# Side-chain changes in a minibinder against a RidA family protein

The target is a RidA family protein from Alphaproteobacteria.

Target sequence: METERYDIIEGPGRPSICLGMARGDWFTTCCTANDFSLDITGQTRDIFDVFDRHMAEAGTDISKVLFVQFWLKHMSDYDAVNAVWADWIDPENPPARSCVRADMANPNALIEIRIYAARD

Starting binder sequence: NNYYEFFASIKPEKFEGMSRELFKLMAQLMSQTVAQMTGDPASVEGEWNDKGELTLSITLNSDKGPQVVATMTATFDKDDRVKKAKLDVWPAKQ

Predicted complex (target, then binder):
Amino acid sequence: METERYDIIEGPGRPSICLGMARGDWFTTCCTANDFSLDITGQTRDIFDVFDRHMAEAGTDISKVLFVQFWLKHMSDYDAVNAVWADWIDPENPPARSCVRADMANPNALIEIRIYAARD
Amino acid sequence: NNYYEFFASIKPEKFEGMSRELFKLMAQLMSQTVAQMTGDPASVEGEWNDKGELTLSITLNSDKGPQVVATMTATFDKDDRVKKAKLDVWPAKQ
Repeated sequence: METERYDIIEGPGRPSICLGMARGDWFTTCCTANDFSLDITGQTRDIFDVFDRHMAEAGTDISKVLFVQFWLKHMSDYDAVNAVWADWIDPENPPARSCVRADMANPNALIEIRIYAARD
Repeated sequence: NNYYEFFASIKPEKFEGMSRELFKLMAQLMSQTVAQMTGDPASVEGEWNDKGELTLSITLNSDKGPQVVATMTATFDKDDRVKKAKLDVWPAKQ
């Protein structure tokens, strides 16, 4: 069974990881924003843009997302994140979702998101 | 904590067609969600019955002891894909 990897991170001072991967009939991706100077709305959109690209590379799409985990630095951002979410998600195929407060490894990250999707 | 509502939002027909690997992964993800929501450890245990049904039990392990909070049960077709699925949520609160 072949494993596909997207956005492999490596180099001096960096952990060796990938942001997205697919294997068999499942796919996952996780990241923080590329630009931490953005507000919560911007960081969230930045992540969803990465996810759209990774899903396309894996041969899947938003309608097949099964599970979403949000880690939010400030729970006061919950309503703003939900607004971006409502604009992004497929309302005919809502995934299971959890949202919890967390500190991310980068202190400027306001949010980190992981998704799992079916494919094929 | 709203893990009862979390499980109640999941439509088990969405599991149909999943590989057995993905079905087991979903149980692990759901257990991680419950653990995060409650602050208690959670675990998944699997069992096959004589009729070829796989049951995955999600157990919450609090200081009051283990409590099964949900079970995911499936049969599989000849290609090892979920044919029928069921999700039972145990009444941890009523």

All structures and outcomes here are computed predictions, not laboratory measurements.

Round 1. Leu29→Val shortens a side chain on the binder's second helix that rests against the target's Phe67 and Tyr116. Set against the starting design, the variant has the advantage in predicted binding, and it becomes the parent sequence for the next change. Valine keeps the same aromatic partners, and the binder's Thr33 now also meets Phe67. A more compact nonpolar group may let the helix settle closer to this strand surface.

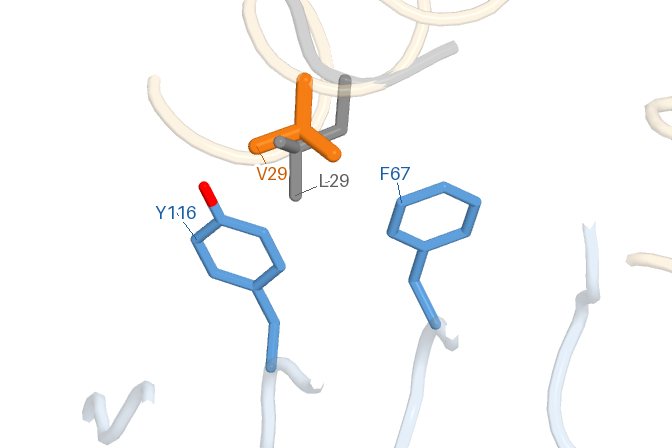
Leu29→Val beside the target's Phe67 and Tyr116, with the old side chain in gray, the new one in orange and target residues in blue. The close-ups each come from a single predicted structure, whose polar contacts are dashed; a bond that most other predictions lack is treated as absent in the text.

Round 2. Lys14→Val replaces a binder loop residue that donates a hydrogen bond to the backbone of the target's Pro94. Introducing it brings no appreciable shift in predicted binding, and the parent sequence stands. Valine makes no lasting contact with the target, so the lysine's bond seems to be worth little, perhaps because water can serve its partners equally well.

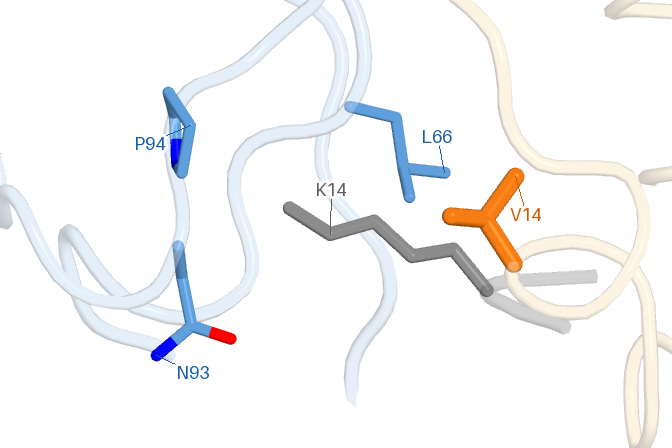
Lys14→Val with the target's Leu66, Asn93 and Pro94.

Round 3. Gln67→Phe alters a position on the binder's third strand that has no regular contact with the target. Compared with the parent sequence, the computed outcome is flat for binding, and glutamine stays. The phenylalanine also finds no partner, and a nonpolar ring presumably adds nothing without a target surface to cover.

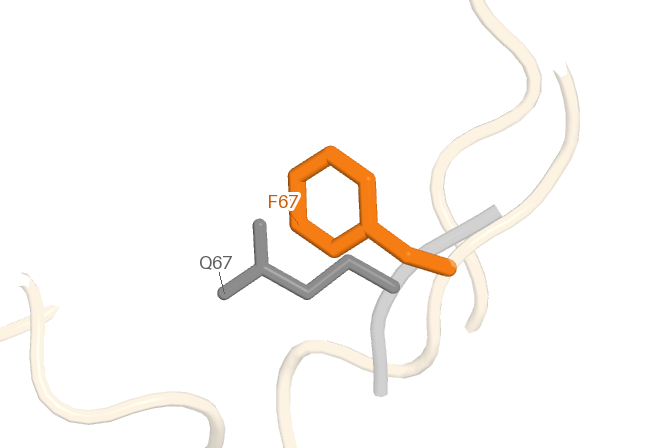
Lys-free close-up of Gln67→Phe, with no target residue near enough to be drawn.

Round 4. Leu25→Phe enlarges a residue on the binder's second helix that lies against the target's Trp26 and Tyr116. The variant is predicted to bind far worse and is dropped. Phenylalanine touches Tyr116 but loses Trp26, and farther along the binder Met37 parts from the target's Ser98. The rigid ring probably fits poorly where leucine sat and displaces the helix.

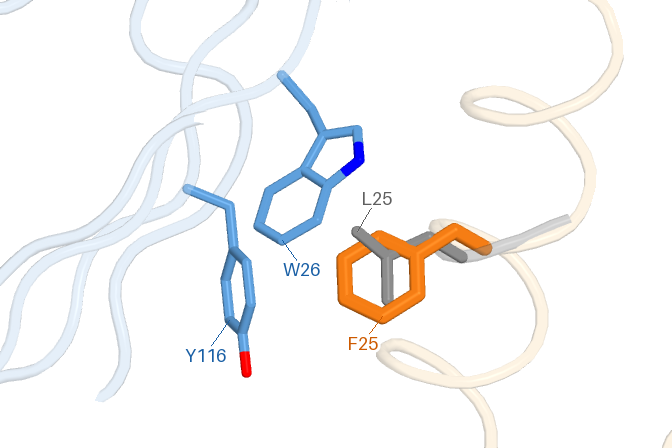
Leu25→Phe with the target's Trp26 and Tyr116.

Round 5. Leu25→Asp puts a short, charged side chain in place of the same binder leucine, next to the target's Trp26 and Tyr116. The prediction classes this change as strongly affinity-reducing, so leucine remains. No reliable bound arrangement emerges, and new contacts cannot be read. A likely cause is that aspartate removes nonpolar surface and would have to shed water to sit against aromatic rings.

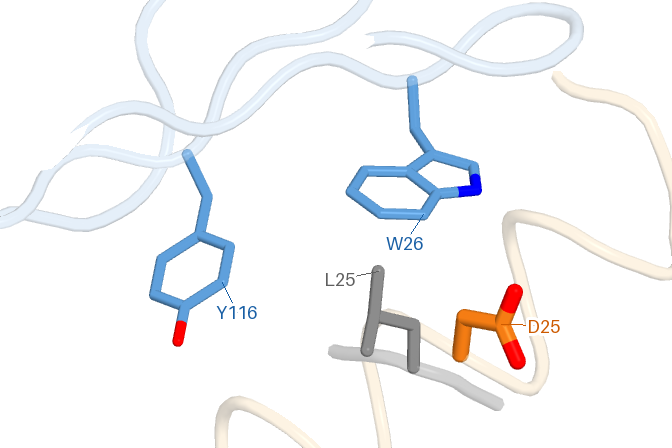
Leu25→Asp with the target's Trp26 and Tyr116.

Round 6. Phe6→Val trims a residue on the binder's first helix that touches the target's Phe67, Ala96 and Arg97. In this variant, modelled recognition of the target is better, and the change joins Val29 in the parent sequence. Valine holds a steady contact only with Arg97, so the contacts do not explain the gain. Relief of crowding is one possibility.

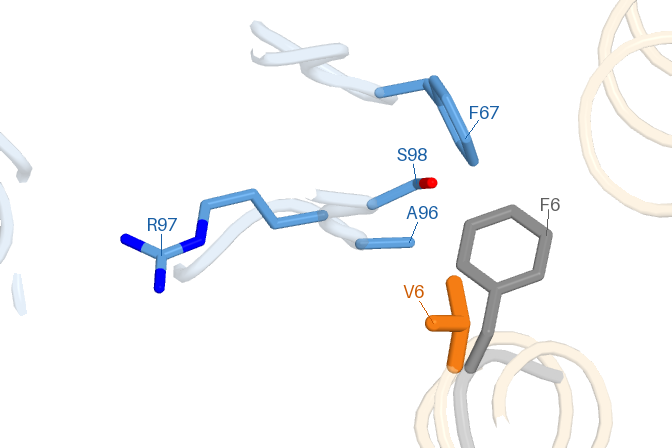
Phe6→Val with the target's Phe67, Ala96, Arg97 and Ser98.

Round 7. Ser19→Tyr changes a binder loop residue that hydrogen-bonds to the target's Asp25 through both backbone and side chain. Against the parent sequence, the variant is at a large disadvantage in predicted binding, and serine is retained. Tyrosine keeps the backbone bond and leans on Asp25, but the side-chain bond is gone. The binder's Glu21 also leaves the target's Trp26, and its Gln36 leaves the target's Trp71. Serine's hydroxyl apparently sits at the right distance from the aspartate, whereas tyrosine carries its own too far out, on a bulky ring.

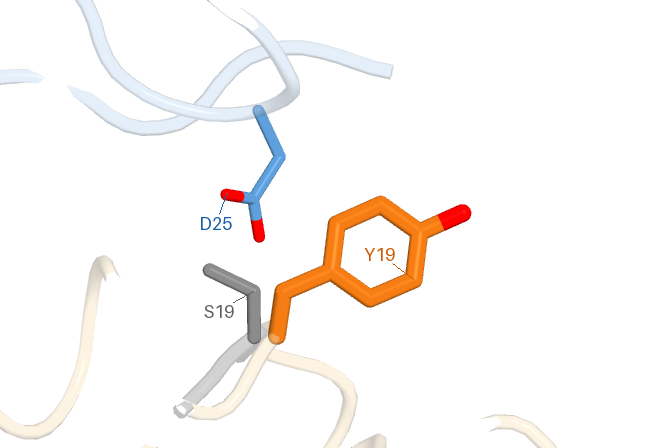
Ser19→Tyr with the target's Asp25.

Round 8. Lys24→Glu reverses a charge on the binder's second helix, at a position with no persistent target contact. Making this change leaves predicted binding about where it was, and it is not carried forward. Glutamate likewise stays clear of the target. Elsewhere, the binder's Glu21 gains a salt bridge with the target's Arg23, while its Met37 loses the target's Ser98. These shifts may offset each other or may simply be minor.

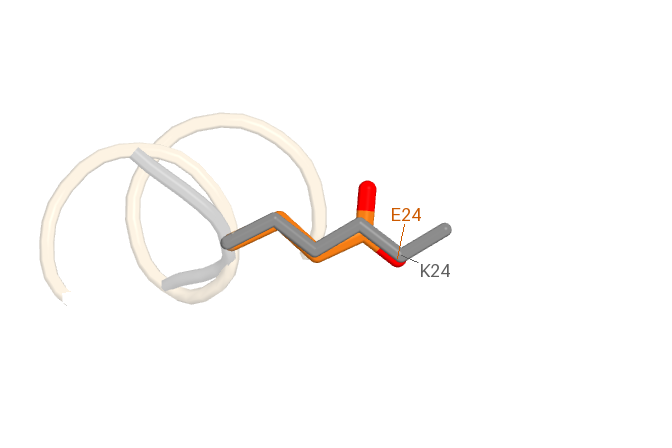
Lys24→Glu, with no target residue close enough to appear.

Round 9. Val29→Arg places a long, positive side chain where the binder's valine meets the target's Phe67 and Tyr116. The computed outcome is sharply negative for binding, and the parent sequence keeps valine. The complex can no longer be modelled with confidence. Arginine can pair with aromatic rings, but a site that prefers valine to leucine probably lacks room for it, and burying its charge would add to the cost.

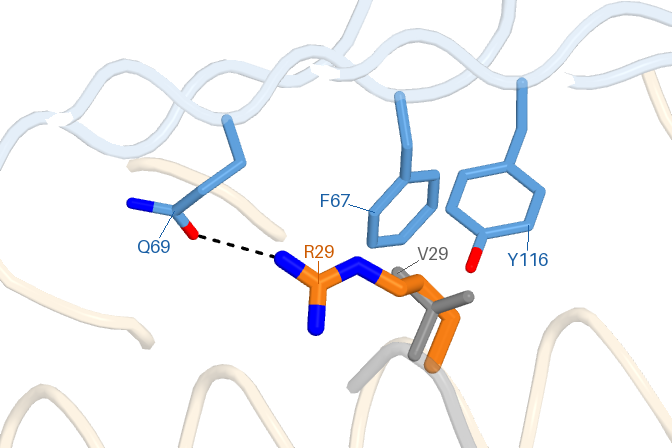
Val29→Arg with the target's Phe67, Gln69 and Tyr116.

Round 10. Leu22→Phe enlarges a residue on the binder's second helix that contacts the target's Asp25, Trp26 and Ala118. This variant is expected to bind better, and it is kept as the new parent sequence. The ring retains leucine's partners and extends to the target's Leu66 and Ala117. The binder's Met18 and Met26 give up their contacts with Leu66, and its Glu21 forms a salt bridge with the target's Arg23. The small alanines probably leave room for a broad nonpolar group, which phenylalanine fills more completely.

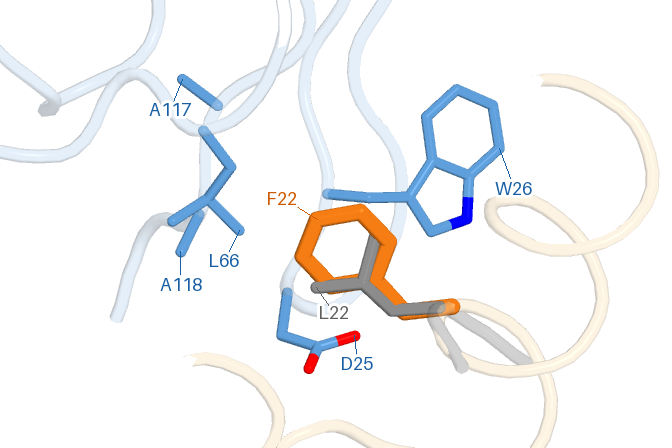
Leu22→Phe with the target's Asp25, Trp26, Leu66, Ala117 and Ala118.

Round 11. Leu25→Thr substitutes a smaller, partly polar residue for the binder leucine that adjoins the target's Trp26 and Tyr116. The change is classed as affinity-reducing in the prediction and is set aside. Threonine still touches Trp26 but no longer Tyr116, and the binder's Glu21 loses its hydrogen bond to Trp26. The side chain seems too short and too polar to span the aromatic pair.

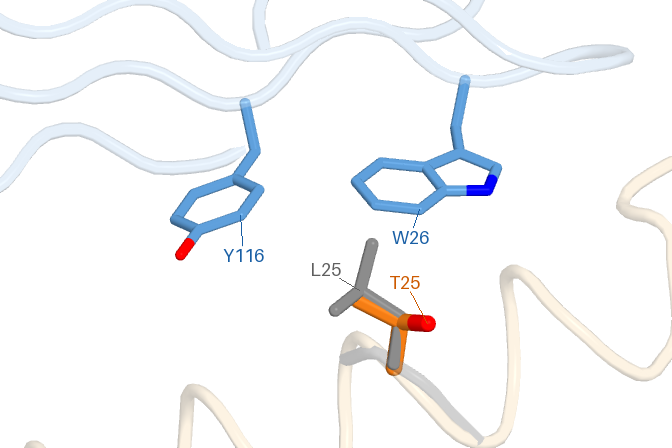
Leu25→Thr with the target's Trp26 and Tyr116.

Round 12. Phe22→Thr removes the binder ring that covers the target's Asp25, Trp26, Leu66, Ala117 and Ala118. Predicted recognition of the target is much poorer in this variant, so phenylalanine stays. Threonine hydrogen-bonds to Asp25 and touches Trp26 but leaves the rest of the patch. The binder's Glu21 loses its polar links to the target's Arg23 and Trp26, while its Lys14 gains a bond to the backbone of the target's Pro94. The new hydrogen bonds evidently cannot make up for the lost nonpolar packing.

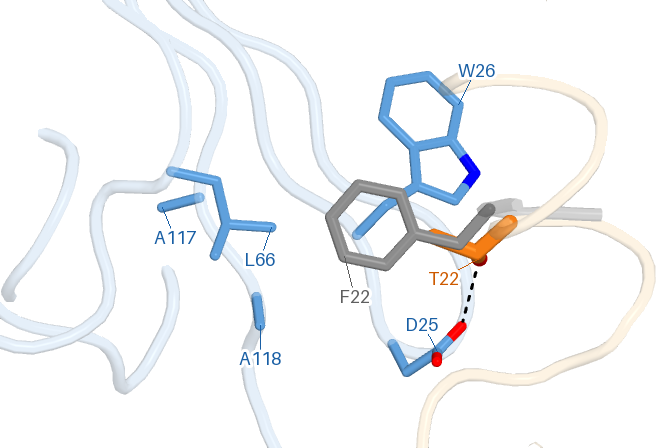
Phe22→Thr with the target's Asp25, Trp26, Leu66, Ala117 and Ala118.

Round 13. Arg81→Glu reverses the charge of a residue on the binder's fourth strand that lies against the target's Asp25 and forms a salt bridge with it. Variant and parent sequence roughly tie in predicted binding, and arginine is left in place. Glutamate has no stable contact with the target. The bridge therefore seems dispensable, perhaps because its attraction barely exceeds the cost of drawing the charges out of water.

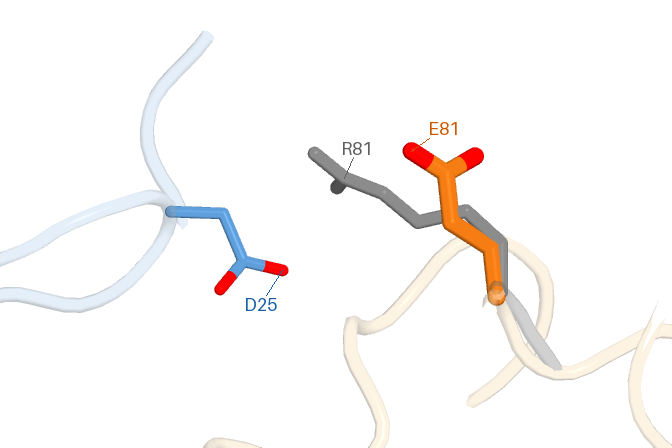
Arg81→Glu with the target's Asp25.

Round 14. Phe22→Gln puts a flexible amide in place of the binder ring that spans the target's Asp25, Trp26, Leu66, Ala117 and Ala118. Introducing it produces a steep decline in predicted binding, and the parent sequence is unchanged. The modelling gives no dependable placement of the binder. Glutamine is longer than threonine yet also fares badly, which suggests that this patch needs nonpolar bulk as well as reach.

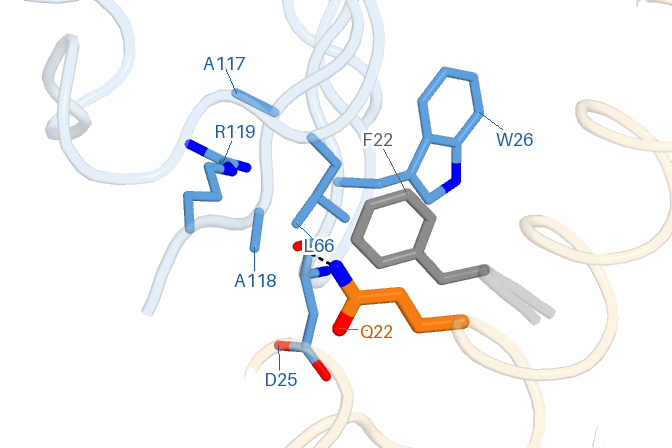
Phe22→Gln with the target's Asp25, Trp26, Leu66, Ala117, Ala118 and Arg119.

Round 15. Glu21→Asp shortens a residue on the binder's second helix that forms a salt bridge with the target's Arg23 and both touches and hydrogen-bonds to its Trp26. The computed effect on binding is essentially flat, and glutamate stays. Aspartate keeps the charge but holds none of these contacts. They appear to contribute little, so their loss is unlikely to be the main cause of the declines in earlier rounds.

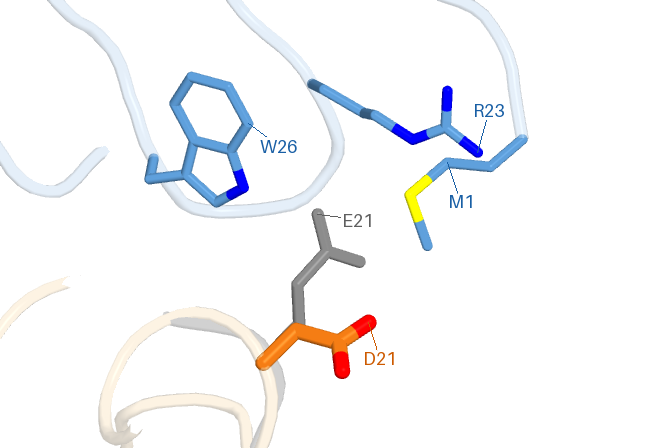
Glu21→Asp with the target's Met1, Arg23 and Trp26.

Round 16. Leu25→Ile moves the branch point of the binder side chain that sits against the target's Trp26 and Tyr116. The variant shows neither gain nor loss in predicted binding, so the parent sequence keeps leucine. Isoleucine maintains contact with the same rings. Taken with phenylalanine, aspartate and threonine, it points to a site that needs an aliphatic group of about leucine's size but tolerates different branching.

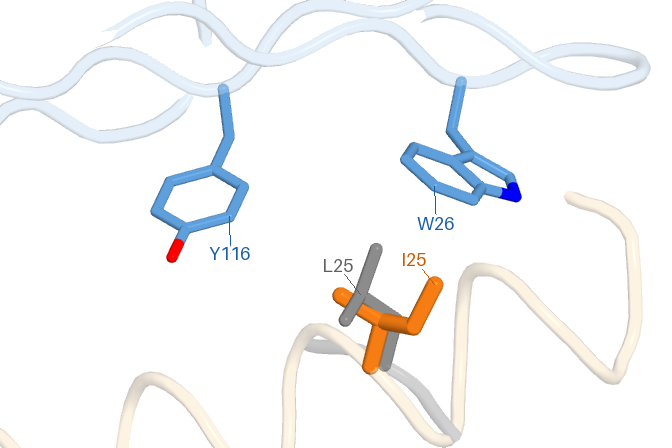
Leu25→Ile with the target's Trp26 and Tyr116.

Round 17. Lys14→Arg keeps the positive charge of the binder loop residue, which in the current parent sequence hydrogen-bonds to the target's Asn93. The prediction classes it as affinity-neutral, and it is not adopted. Arginine instead bonds to the backbone of the target's Val65 and Pro94 and rests on Leu66. The added contacts may be offset by the cost of holding a flexible side chain still.

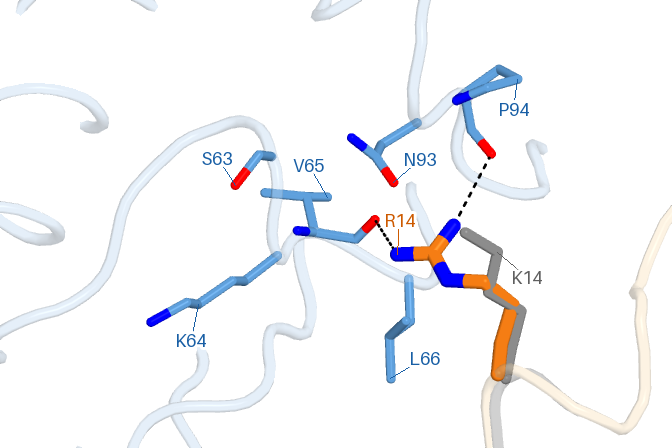
Lys14→Arg with the target's Val65, Leu66, Asn93 and Pro94.

Round 18. Lys14→Tyr exchanges the same binder lysine, hydrogen-bonded to the target's Asn93, for an uncharged aromatic residue. Modelled recognition of the target remains intact but no better, and lysine stays. Tyrosine lies against the target's Leu66 and bonds to its backbone, while the binder's Val6 loses a contact that it makes with the target's Phe67 in this parent sequence. With lysine, valine, arginine and tyrosine all comparable, position 14 seems to bear little of the load.

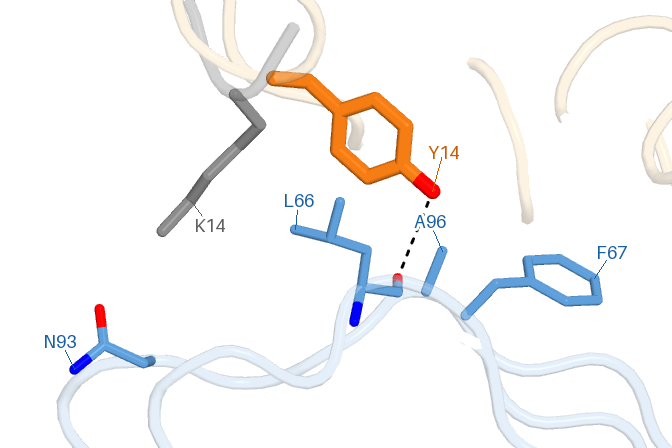
Lys14→Tyr with the target's Leu66, Phe67, Asn93 and Ala96.

Round 19. Val29→Thr swaps a methyl group for a hydroxyl where the binder meets the target's Phe67 and Tyr116. In predicted binding the advantage goes to the parent sequence, which keeps valine. Threonine touches the same rings and even adds a hydrogen bond to Tyr116. Because the two side chains are nearly alike in shape, polarity is the likely cause: the new bond probably does not repay the cost of burying a hydroxyl.

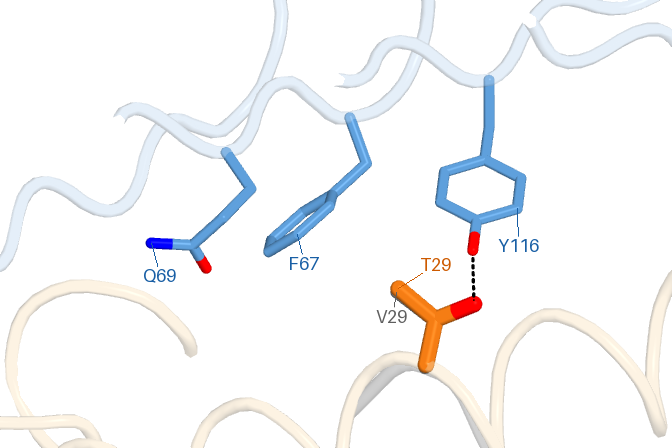
Val29→Thr with the target's Phe67, Gln69 and Tyr116.

The best design overall carries Phe6→Val, Leu22→Phe and Leu29→Val. It is predicted to bind far better than the starting design, and its interface is modelled with confidence.

Final binder sequence: NNYYEVFASIKPEKFEGMSREFFKLMAQVMSQTVAQMTGDPASVEGEWNDKGELTLSITLNSDKGPQVVATMTATFDKDDRVKKAKLDVWPAKQ

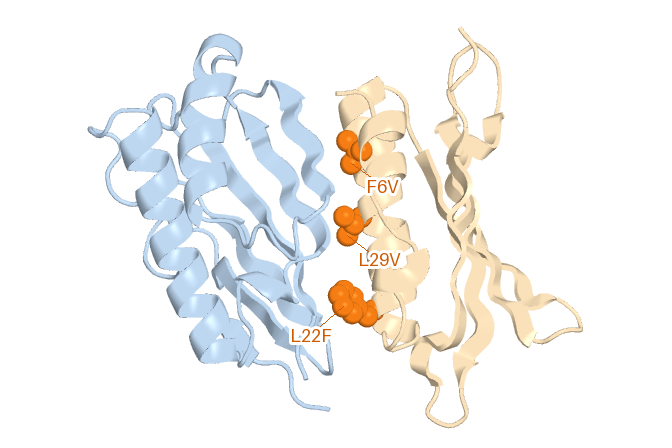
The whole final complex, with the target in pale blue, the binder in pale orange and the side chains that differ from the start as orange spheres.

For this target, the predictions favor a helix that lays nonpolar side chains of well-matched size on the strands. Binder position 22 does best with phenylalanine, spread over the target's Trp26, Leu66, Ala117 and Ala118. Position 25 calls for leucine or isoleucine against the target's Trp26 and Tyr116, and position 29 for compact valine against its Phe67 and Tyr116. On the first helix, valine is preferred to phenylalanine at position 6, where in the final model it touches the target's Phe67, Arg97 and Ser98.

Among the polar contacts tested, the one that appears to matter is the grip of the binder's Ser19 on the target's Asp25, although tyrosine is the only alternative tried. Binder positions 14, 21, 24, 67 and 81 each tolerate the changes made, even where a salt bridge is lost. The predictions argue against polar or charged side chains at binder positions 22, 25 and 29, even those that add a hydrogen bond, and against bulky rings at positions 19 and 25.